# Nanobody design against a resolvase/invertase-type recombinase catalytic domain-containing protein from Rhodobacterales

Target sequence: MIAALYLRSAVSDDDAIAEQRRLCTDYAEARGWRILDVIVDNGVGGIGVARGLTVLRDRIANGDAQAIIATDLARISRDPCHAHAFARFCRQHGADLCIVEHPIGLDTLLDLTDSVADYDKLYAERKNRL

Starting nanobody (the binder), numbered sequentially along the chain: QVQLVESGGGLVQAGGSLRLSCAASGFTFKEGVFHWYRQAPGKEREWVAAIIVLLDFKHYADSVKGRFTISRDNAKNTVYLQMNSLKPEDTAVYYCNVNVFAGGRRVGEYWGQGTQVTVSA

In silico complex, binder last:
Amino acid sequence: MIAALYLRSAVSDDDAIAEQRRLCTDYAEARGWRILDVIVDNGVGGIGVARGLTVLRDRIANGDAQAIIATDLARISRDPCHAHAFARFCRQHGADLCIVEHPIGLDTLLDLTDSVADYDKLYAERKNRL
Amino acid sequence: QVQLVESGGGLVQAGGSLRLSCAASGFTFKEGVFHWYRQAPGKEREWVAAIIVLLDFKHYADSVKGRFTISRDNAKNTVYLQMNSLKPEDTAVYYCNVNVFAGGRRVGEYWGQGTQVTVSA
Repeated sequence: MIAALYLRSAVSDDDAIAEQRRLCTDYAEARGWRILDVIVDNGVGGIGVARGLTVLRDRIANGDAQAIIATDLARISRDPCHAHAFARFCRQHGADLCIVEHPIGLDTLLDLTDSVADYDKLYAERKNRL
Repeated sequence: QVQLVESGGGLVQAGGSLRLSCAASGFTFKEGVFHWYRQAPGKEREWVAAIIVLLDFKHYADSVKGRFTISRDNAKNTVYLQMNSLKPEDTAVYYCNVNVFAGGRRVGEYWGQGTQVTVSA
């Protein structure tokens, strides 16, 4: 298995990045996985698509990385629509998304993030009628 | 049977703080996706915040972002809404809601009874 690590801190924080790197590296090494790339967005907020996520998408689309490792889902995005879309992108390309702090299968991750993603756009019009 | 019991509502001055609690029972707490909603008199129910318990993944309505914090305590099977910098516009009945999952699939949606929050000028 060939993995890429994704590390992000909203505020520039070298210690936070170093801790994420350690946790994600330990996760890969415990499984005998090779680390292809360590992609870092230090001082980059969790809203929208960070530059490092564009690089990560390229690694996935090209088949270079077969697993993506992050400490928690909020590293990928704090926006549930973007987090769901990223997880779906991984699945579409046969890549796994591994969350060190809360290990779950990719299908469960997709279902849980989908359940939240619809609320921030159309909730009041859809749910209040139920 | 699934049960949600809200508490922690009350009367508070503008600028003040309250913490709401939603105690849950009758399902595997970690498999819940919880929401807080609120409804002011004469208004449509408004979504406030959500948490995916298993992932500790949190999301907020723009109107409360930066002032409200959703959290959970797995040991107590409880979800919280910490409300800071309260405004008269935050006056509403606040409802806890859960979408319960089993085997990765949603199997039910349940509501609490609501708790009143009143913010005076």

All structures and binding outcomes here were predicted by computer rather than measured.

## Trial 1: Leu54His

Leu54His, in CDR2, was expected to help. Leucine had packed against target Ile104 and formed a backbone hydrogen bond to target His102. Histidine kept both interactions and added a hydrogen bond to the backbone of target Pro103. The likely advantage was a side chain that could both pack and reach an exposed polar group on this target loop. The variant became the parent sequence.

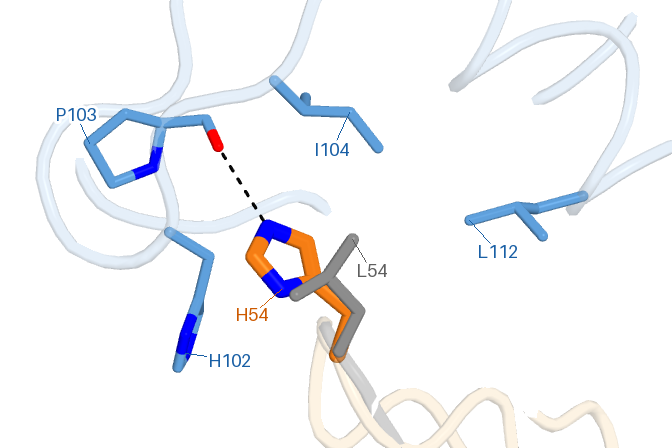
Leu54His beside target His102, Pro103 and Ile104, with the old side chain in gray, the new one in orange and target residues in blue. Dashes in these pictures mark polar contacts in a single prediction; the text counts only contacts that most of the models share.

## Trial 2: Ala50Ile and Phe57Met

Together, the CDR2 changes Ala50Ile and Phe57Met were predicted to be very harmful. In the parent sequence, Ala50 just grazed target Val116, while Phe57 lay against target Leu73, Ala74, Ser77, Arg78 and Pro80. The variant could not be placed reliably on the target. Crowding by isoleucine and loss of the aromatic ring were both possible causes, and both changes were dropped.

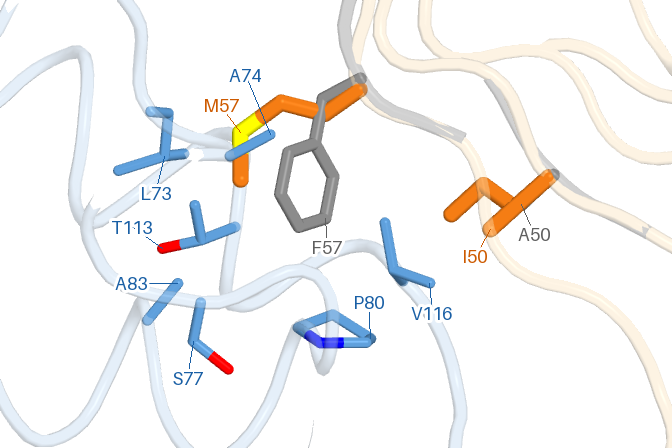
Ala50Ile and Phe57Met laid onto the parent sequence's pose, near target Leu73, Pro80 and Val116.

## Trial 3: His59Met and Asn99Asp

With His59Met in CDR2 and Asn99Asp in CDR3, the nanobody was expected to be a stronger binder. His59 had packed on target Pro80, and the flexible, nonpolar methionine reached both Pro80 and Val116. Asn99 had lacked a consistent partner, whereas aspartate formed a salt bridge with target Arg126.

The binder also shifted, and more of its residues met that arginine: framework Tyr37 packed against it, Asn97 hydrogen-bonded to it and Glu109 made another salt bridge. Better hydrophobic packing and charge pairing could each have contributed, but their shares could not be separated. Both changes joined His54 in the parent sequence.

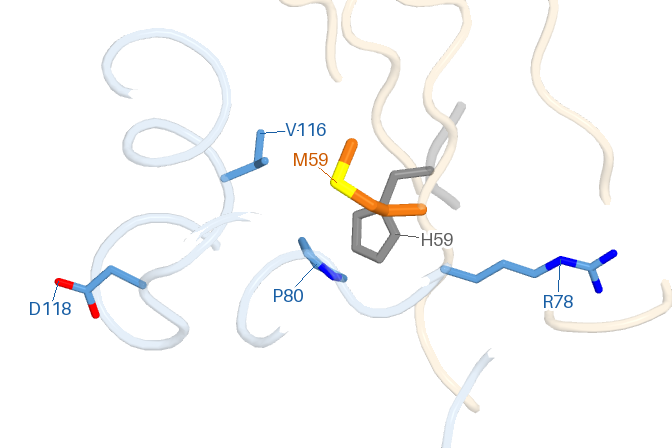
His59Met with target Arg78, Pro80, Val116 and Asp118.

## Trial 4: Val33His and Met59Tyr

Combining Val33His in CDR1 with Met59Tyr in CDR2 was expected to hurt badly. Val33 had sat at the edge of contact with target Leu112, Ser115 and Val116, and Met59 had spanned target Pro80 and Val116. No dependable binding arrangement emerged for the variant. Both replacements were bulkier, more polar rings, so either may have fitted poorly against this largely nonpolar surface. Neither was kept.

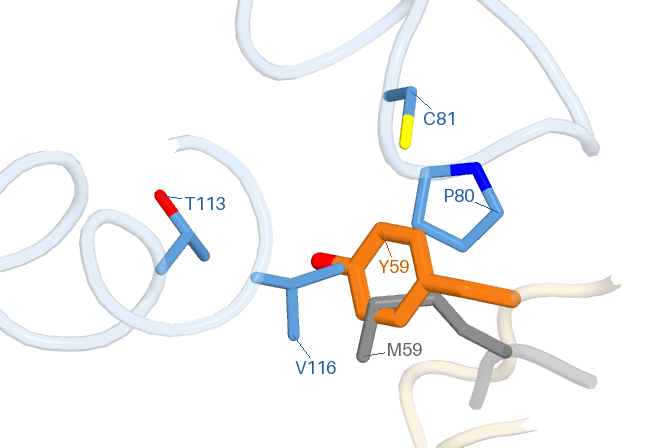
Met59Tyr near target Pro80, Cys81, Thr113 and Val116.

## Trial 5: Lys58Tyr and Asp99Glu

The variant carrying Lys58Tyr in CDR2 and Asp99Glu in CDR3 was expected to be a weaker binder. Position 58 had no lasting contact with the target as either residue. At position 99, glutamate lost the salt bridge to target Arg126 and only brushed target Ser115. The hydrogen bond from binder Asn97 to Arg126 disappeared too.

Glutamate has the same charge as aspartate but is one carbon longer, so the reach of the acid may have mattered. An indirect effect of Tyr58 could not be excluded. The parent sequence stayed as it was.

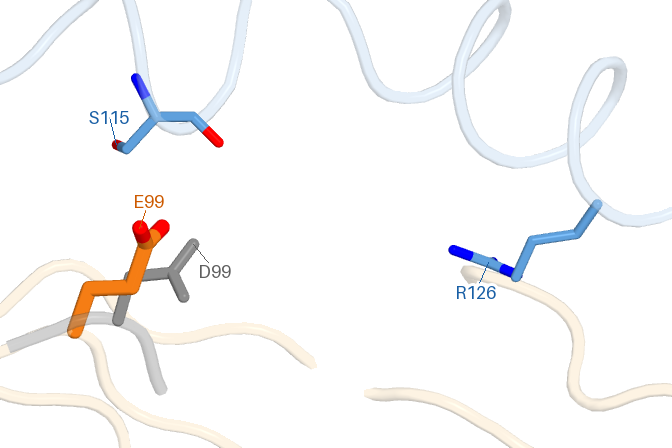
Asp99Glu with target Ser115 and Arg126.

## Trial 6: His35Ile and Ile52Arg

His35Ile in CDR1, paired with Ile52Arg in CDR2, was predicted to be severely harmful. His35 had both packed on and hydrogen-bonded to target Arg126, while Ile52 had rested on target Leu112, Thr113 and Val116. The position of the altered binder was left uncertain. An isoleucine side chain cannot hydrogen-bond, and arginine would bring a charge into a mostly hydrophobic patch, so either change could have been responsible. Both were discarded.

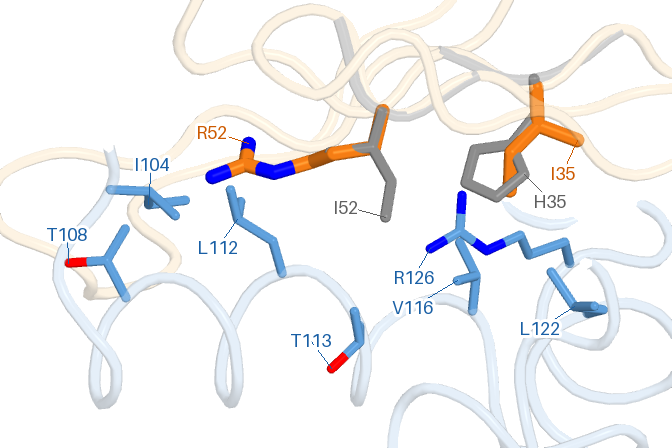
His35Ile and Ile52Arg overlaid on the parent sequence's pose, with target Leu112, Thr113, Val116 and Arg126.

## Trial 7: Phe57His and Asp99Ser

Making Phe57His in CDR2 and Asp99Ser in CDR3 was expected to give a much weaker binder. Phe57 had covered target Leu73, Ala74, Arg78 and Pro80, and Asp99 had paired with target Arg126. The prediction yielded no trustworthy complex. Histidine is smaller and more polar than phenylalanine, and serine has no charge, so two separate anchors may have weakened at once. Neither change was carried forward.

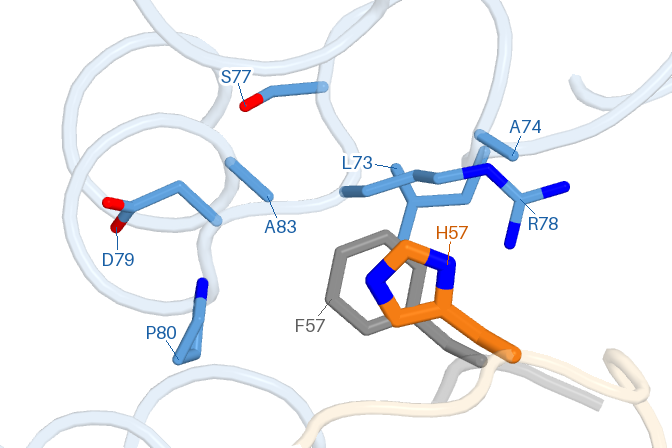
Phe57His among target Leu73, Ala74, Arg78 and Pro80.

## Trial 8: Asp56Asn

On its own, Asp56Asn in CDR2 was expected to hurt. Both residues made only marginal contact with target His102, although binder Phe101, over in CDR3, lost its packing on target Asp111. The change removed a negative charge while leaving the shape almost intact, but the local contacts did not explain the outcome. Asp56 was retained.

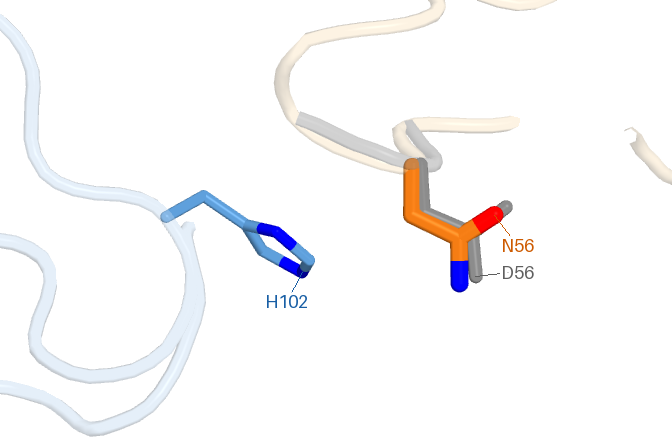
Asp56Asn next to target His102.

## Trial 9: Phe57Met

Phe57Met alone was predicted to be very harmful. Methionine still touched target Leu73, Arg78 and Pro80, but no longer Ala74. Nearby, binder His54 lost its hydrogen bond to the target Pro103 backbone, and binder Leu55 traded target Ile104 for His102 and Leu112. Farther away, binder Tyr37 stopped packing on target Arg126.

The broad, rigid phenyl ring probably helped seat CDR2 in a way that a flexible chain could not. This change may also have been enough to account for trial 2, leaving the effect of Ala50Ile unknown. Phe57 stayed.

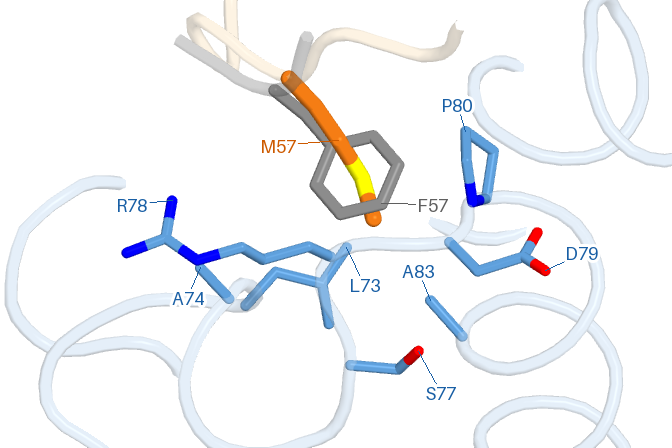
Phe57Met with target Leu73, Ala74, Arg78 and Pro80.

## Trial 10: Phe57Met and Met59Ser

Phe57Met together with Met59Ser, both in CDR2, was expected to hurt greatly. Met57 lost target Ala74 and picked up Asp79, while the short Ser59 kept target Pro80 but fell short of Val116.

The binder moved, making new contacts from its Val33, Ala50 and Leu55 to target Ser115, Val116 and His102, respectively. It gave up the packing of Tyr37 on target Arg126 and of Trp47 on target Tyr123, along with the hydrogen bond from His54 to target Pro103. The new contacts apparently did not compensate. Since Phe57Met was already predicted to be so damaging, the cost of serine remained unclear. Both changes were dropped.

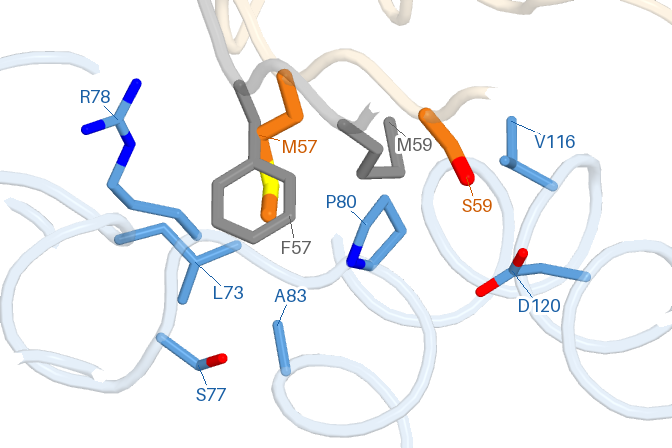
Phe57Met and Met59Ser near target Leu73, Arg78, Pro80 and Val116.

## Trial 11: His54Tyr and Phe101Ala

A far weaker binder was expected from His54Tyr in CDR2 plus Phe101Ala in CDR3. Tyrosine preserved the hydrogen bonds to target His102 and Pro103 and the packing on Ile104, losing only the packing on His102. Alanine, by contrast, kept none of the contacts that Phe101 had made with target Asp111, Leu112 and Ser115. Removal of that ring was the likelier cause, although neither change was tested alone. The parent sequence was kept.

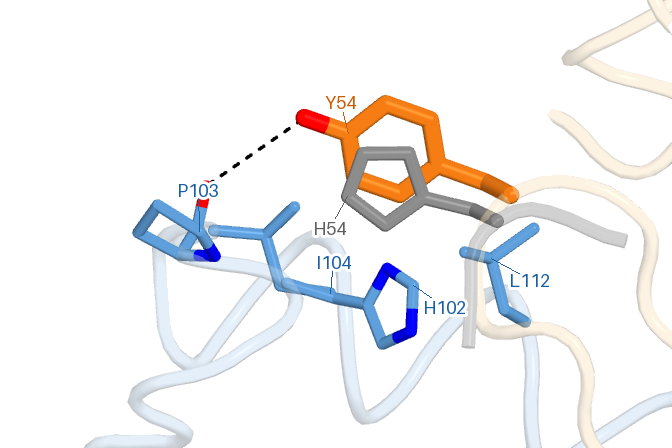
His54Tyr beside target His102, Pro103 and Ile104.

## Trial 12: Ile52Trp and Asn97Glu

The combination of Ile52Trp in CDR2 and Asn97Glu in CDR3 was predicted to be highly harmful. Ile52 had fitted against target Leu112, Thr113 and Val116, and Asn97 had hydrogen-bonded to target Arg126. The modelled variant had no convincing placement. Tryptophan may have been too large for the helix surface. Glutamate could in principle pair with arginine, but here it would have added another acid alongside binder Asp99 and Glu109. Neither change was adopted.

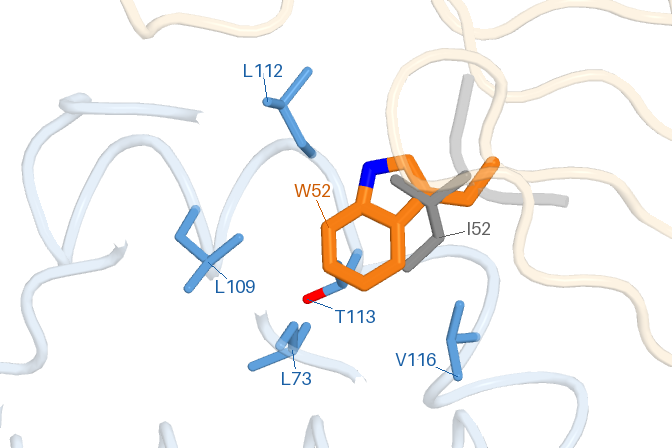
Ile52Trp near target Leu109, Leu112, Thr113 and Val116.

## Trial 13: Asp56Arg

Asp56Arg in CDR2 was expected to hurt severely. Aspartate had only skimmed target His102, yet with arginine the complex could not be modelled with confidence. That slight contact offered little explanation. Together with the milder result for asparagine, this suggested that the negative charge, or a role in shaping the loop, mattered. Asp56 remained.

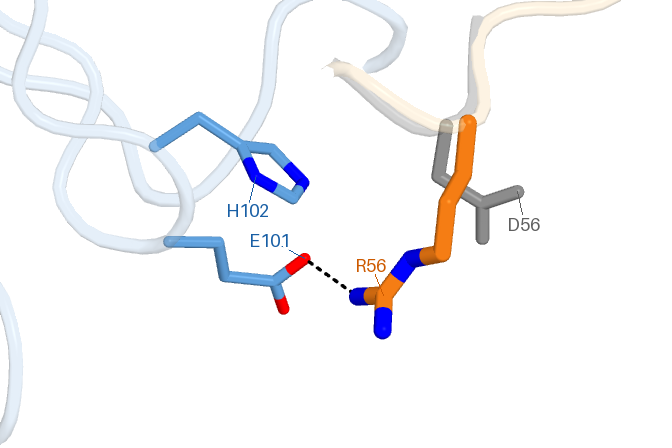
Asp56Arg with target Glu101 and His102.

## Trial 14: His35Phe

For His35Phe in CDR1, the expectation was a much weaker binder. Histidine had packed on target Arg126 and hydrogen-bonded to it, and the variant found no reliable position. Phenylalanine offers a ring but lacks the nitrogens, as did the isoleucine of trial 6, suggesting that this site needed a polar partner for the arginine. His35 was kept.

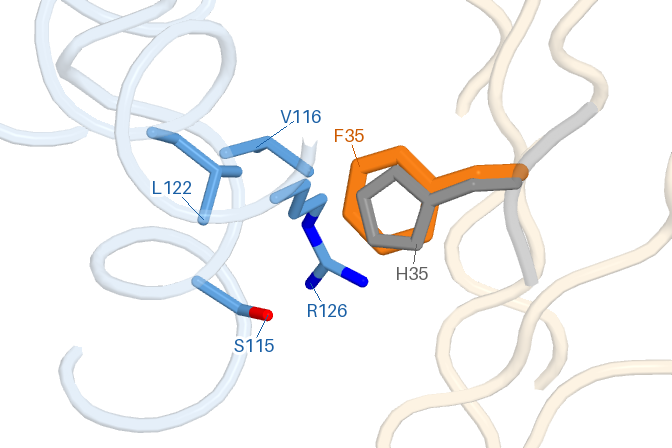
His35Phe near target Ser115, Val116, Leu122 and Arg126.

## Trial 15: Phe57Gly

Phe57Gly in CDR2 was predicted to be very harmful. It removed the entire side chain that had packed on target Leu73, Ala74, Arg78 and Pro80, and no credible binding mode was obtained. Glycine probably left that patch uncovered and may also have loosened the loop. The change was not kept.

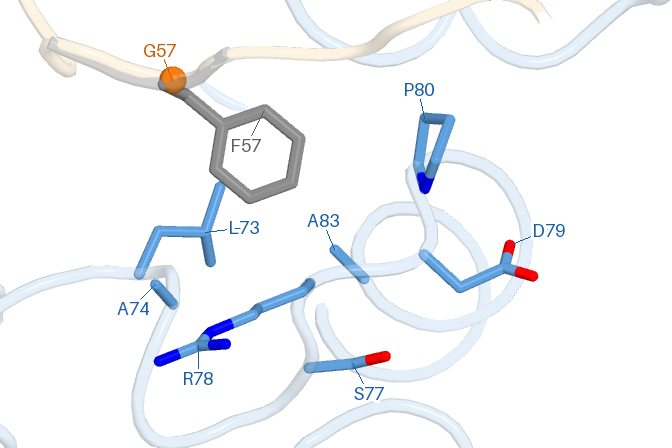
Phe57Gly superimposed on the parent sequence's pose, with target Leu73, Ala74, Arg78 and Pro80.

## The resulting design

The best design came from trial 3 and carried Leu54His, His59Met and Asn99Asp. It was expected to be a stronger binder than the starting nanobody, and its interface was predicted with moderate confidence.

Final sequence: QVQLVESGGGLVQAGGSLRLSCAASGFTFKEGVFHWYRQAPGKEREWVAAIIVHLDFKMYADSVKGRFTISRDNAKNTVYLQMNSLKPEDTAVYYCNVDVFAGGRRVGEYWGQGTQVTVSA

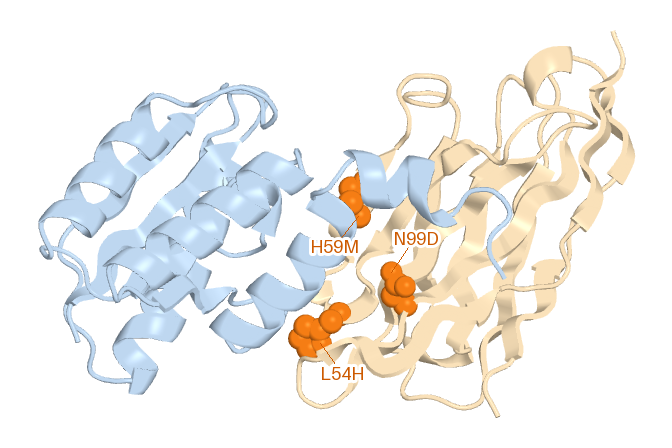
The final complex, with the target in pale blue, the binder in pale orange and side chains that differ from the start as orange spheres.

## What this target wants from a binder

The predictions favored hydrophobic packing from CDR2. The clearest case was binder Phe57 against target Leu73, Ala74, Arg78 and Pro80, where even methionine was a poor substitute. Binder Ile52, Leu55, Met59 and CDR3 Phe101 covered the neighboring surface, including target Leu109, Leu112 and Val116, though none was changed in isolation. At position 54, histidine was favored over leucine, probably for its hydrogen bond to the target Pro103 backbone.

Around target Arg126, the predictions favored polar and acidic partners: binder His35 and Asn97 for hydrogen bonds, and Asp99 and Glu109 for salt bridges. Framework Tyr37, Trp47 and Trp111 packed on this end of the target, and Glu44 paired with target Lys127.

They argued against replacing binder Phe57, making position 35 nonpolar, or neutralizing or reversing the charge of Asp56. On the less certain evidence of paired changes, they also disfavored bulky or charged residues at 52, larger rings at 33 and 59, trimming Phe101, and lengthening or neutralizing Asp99.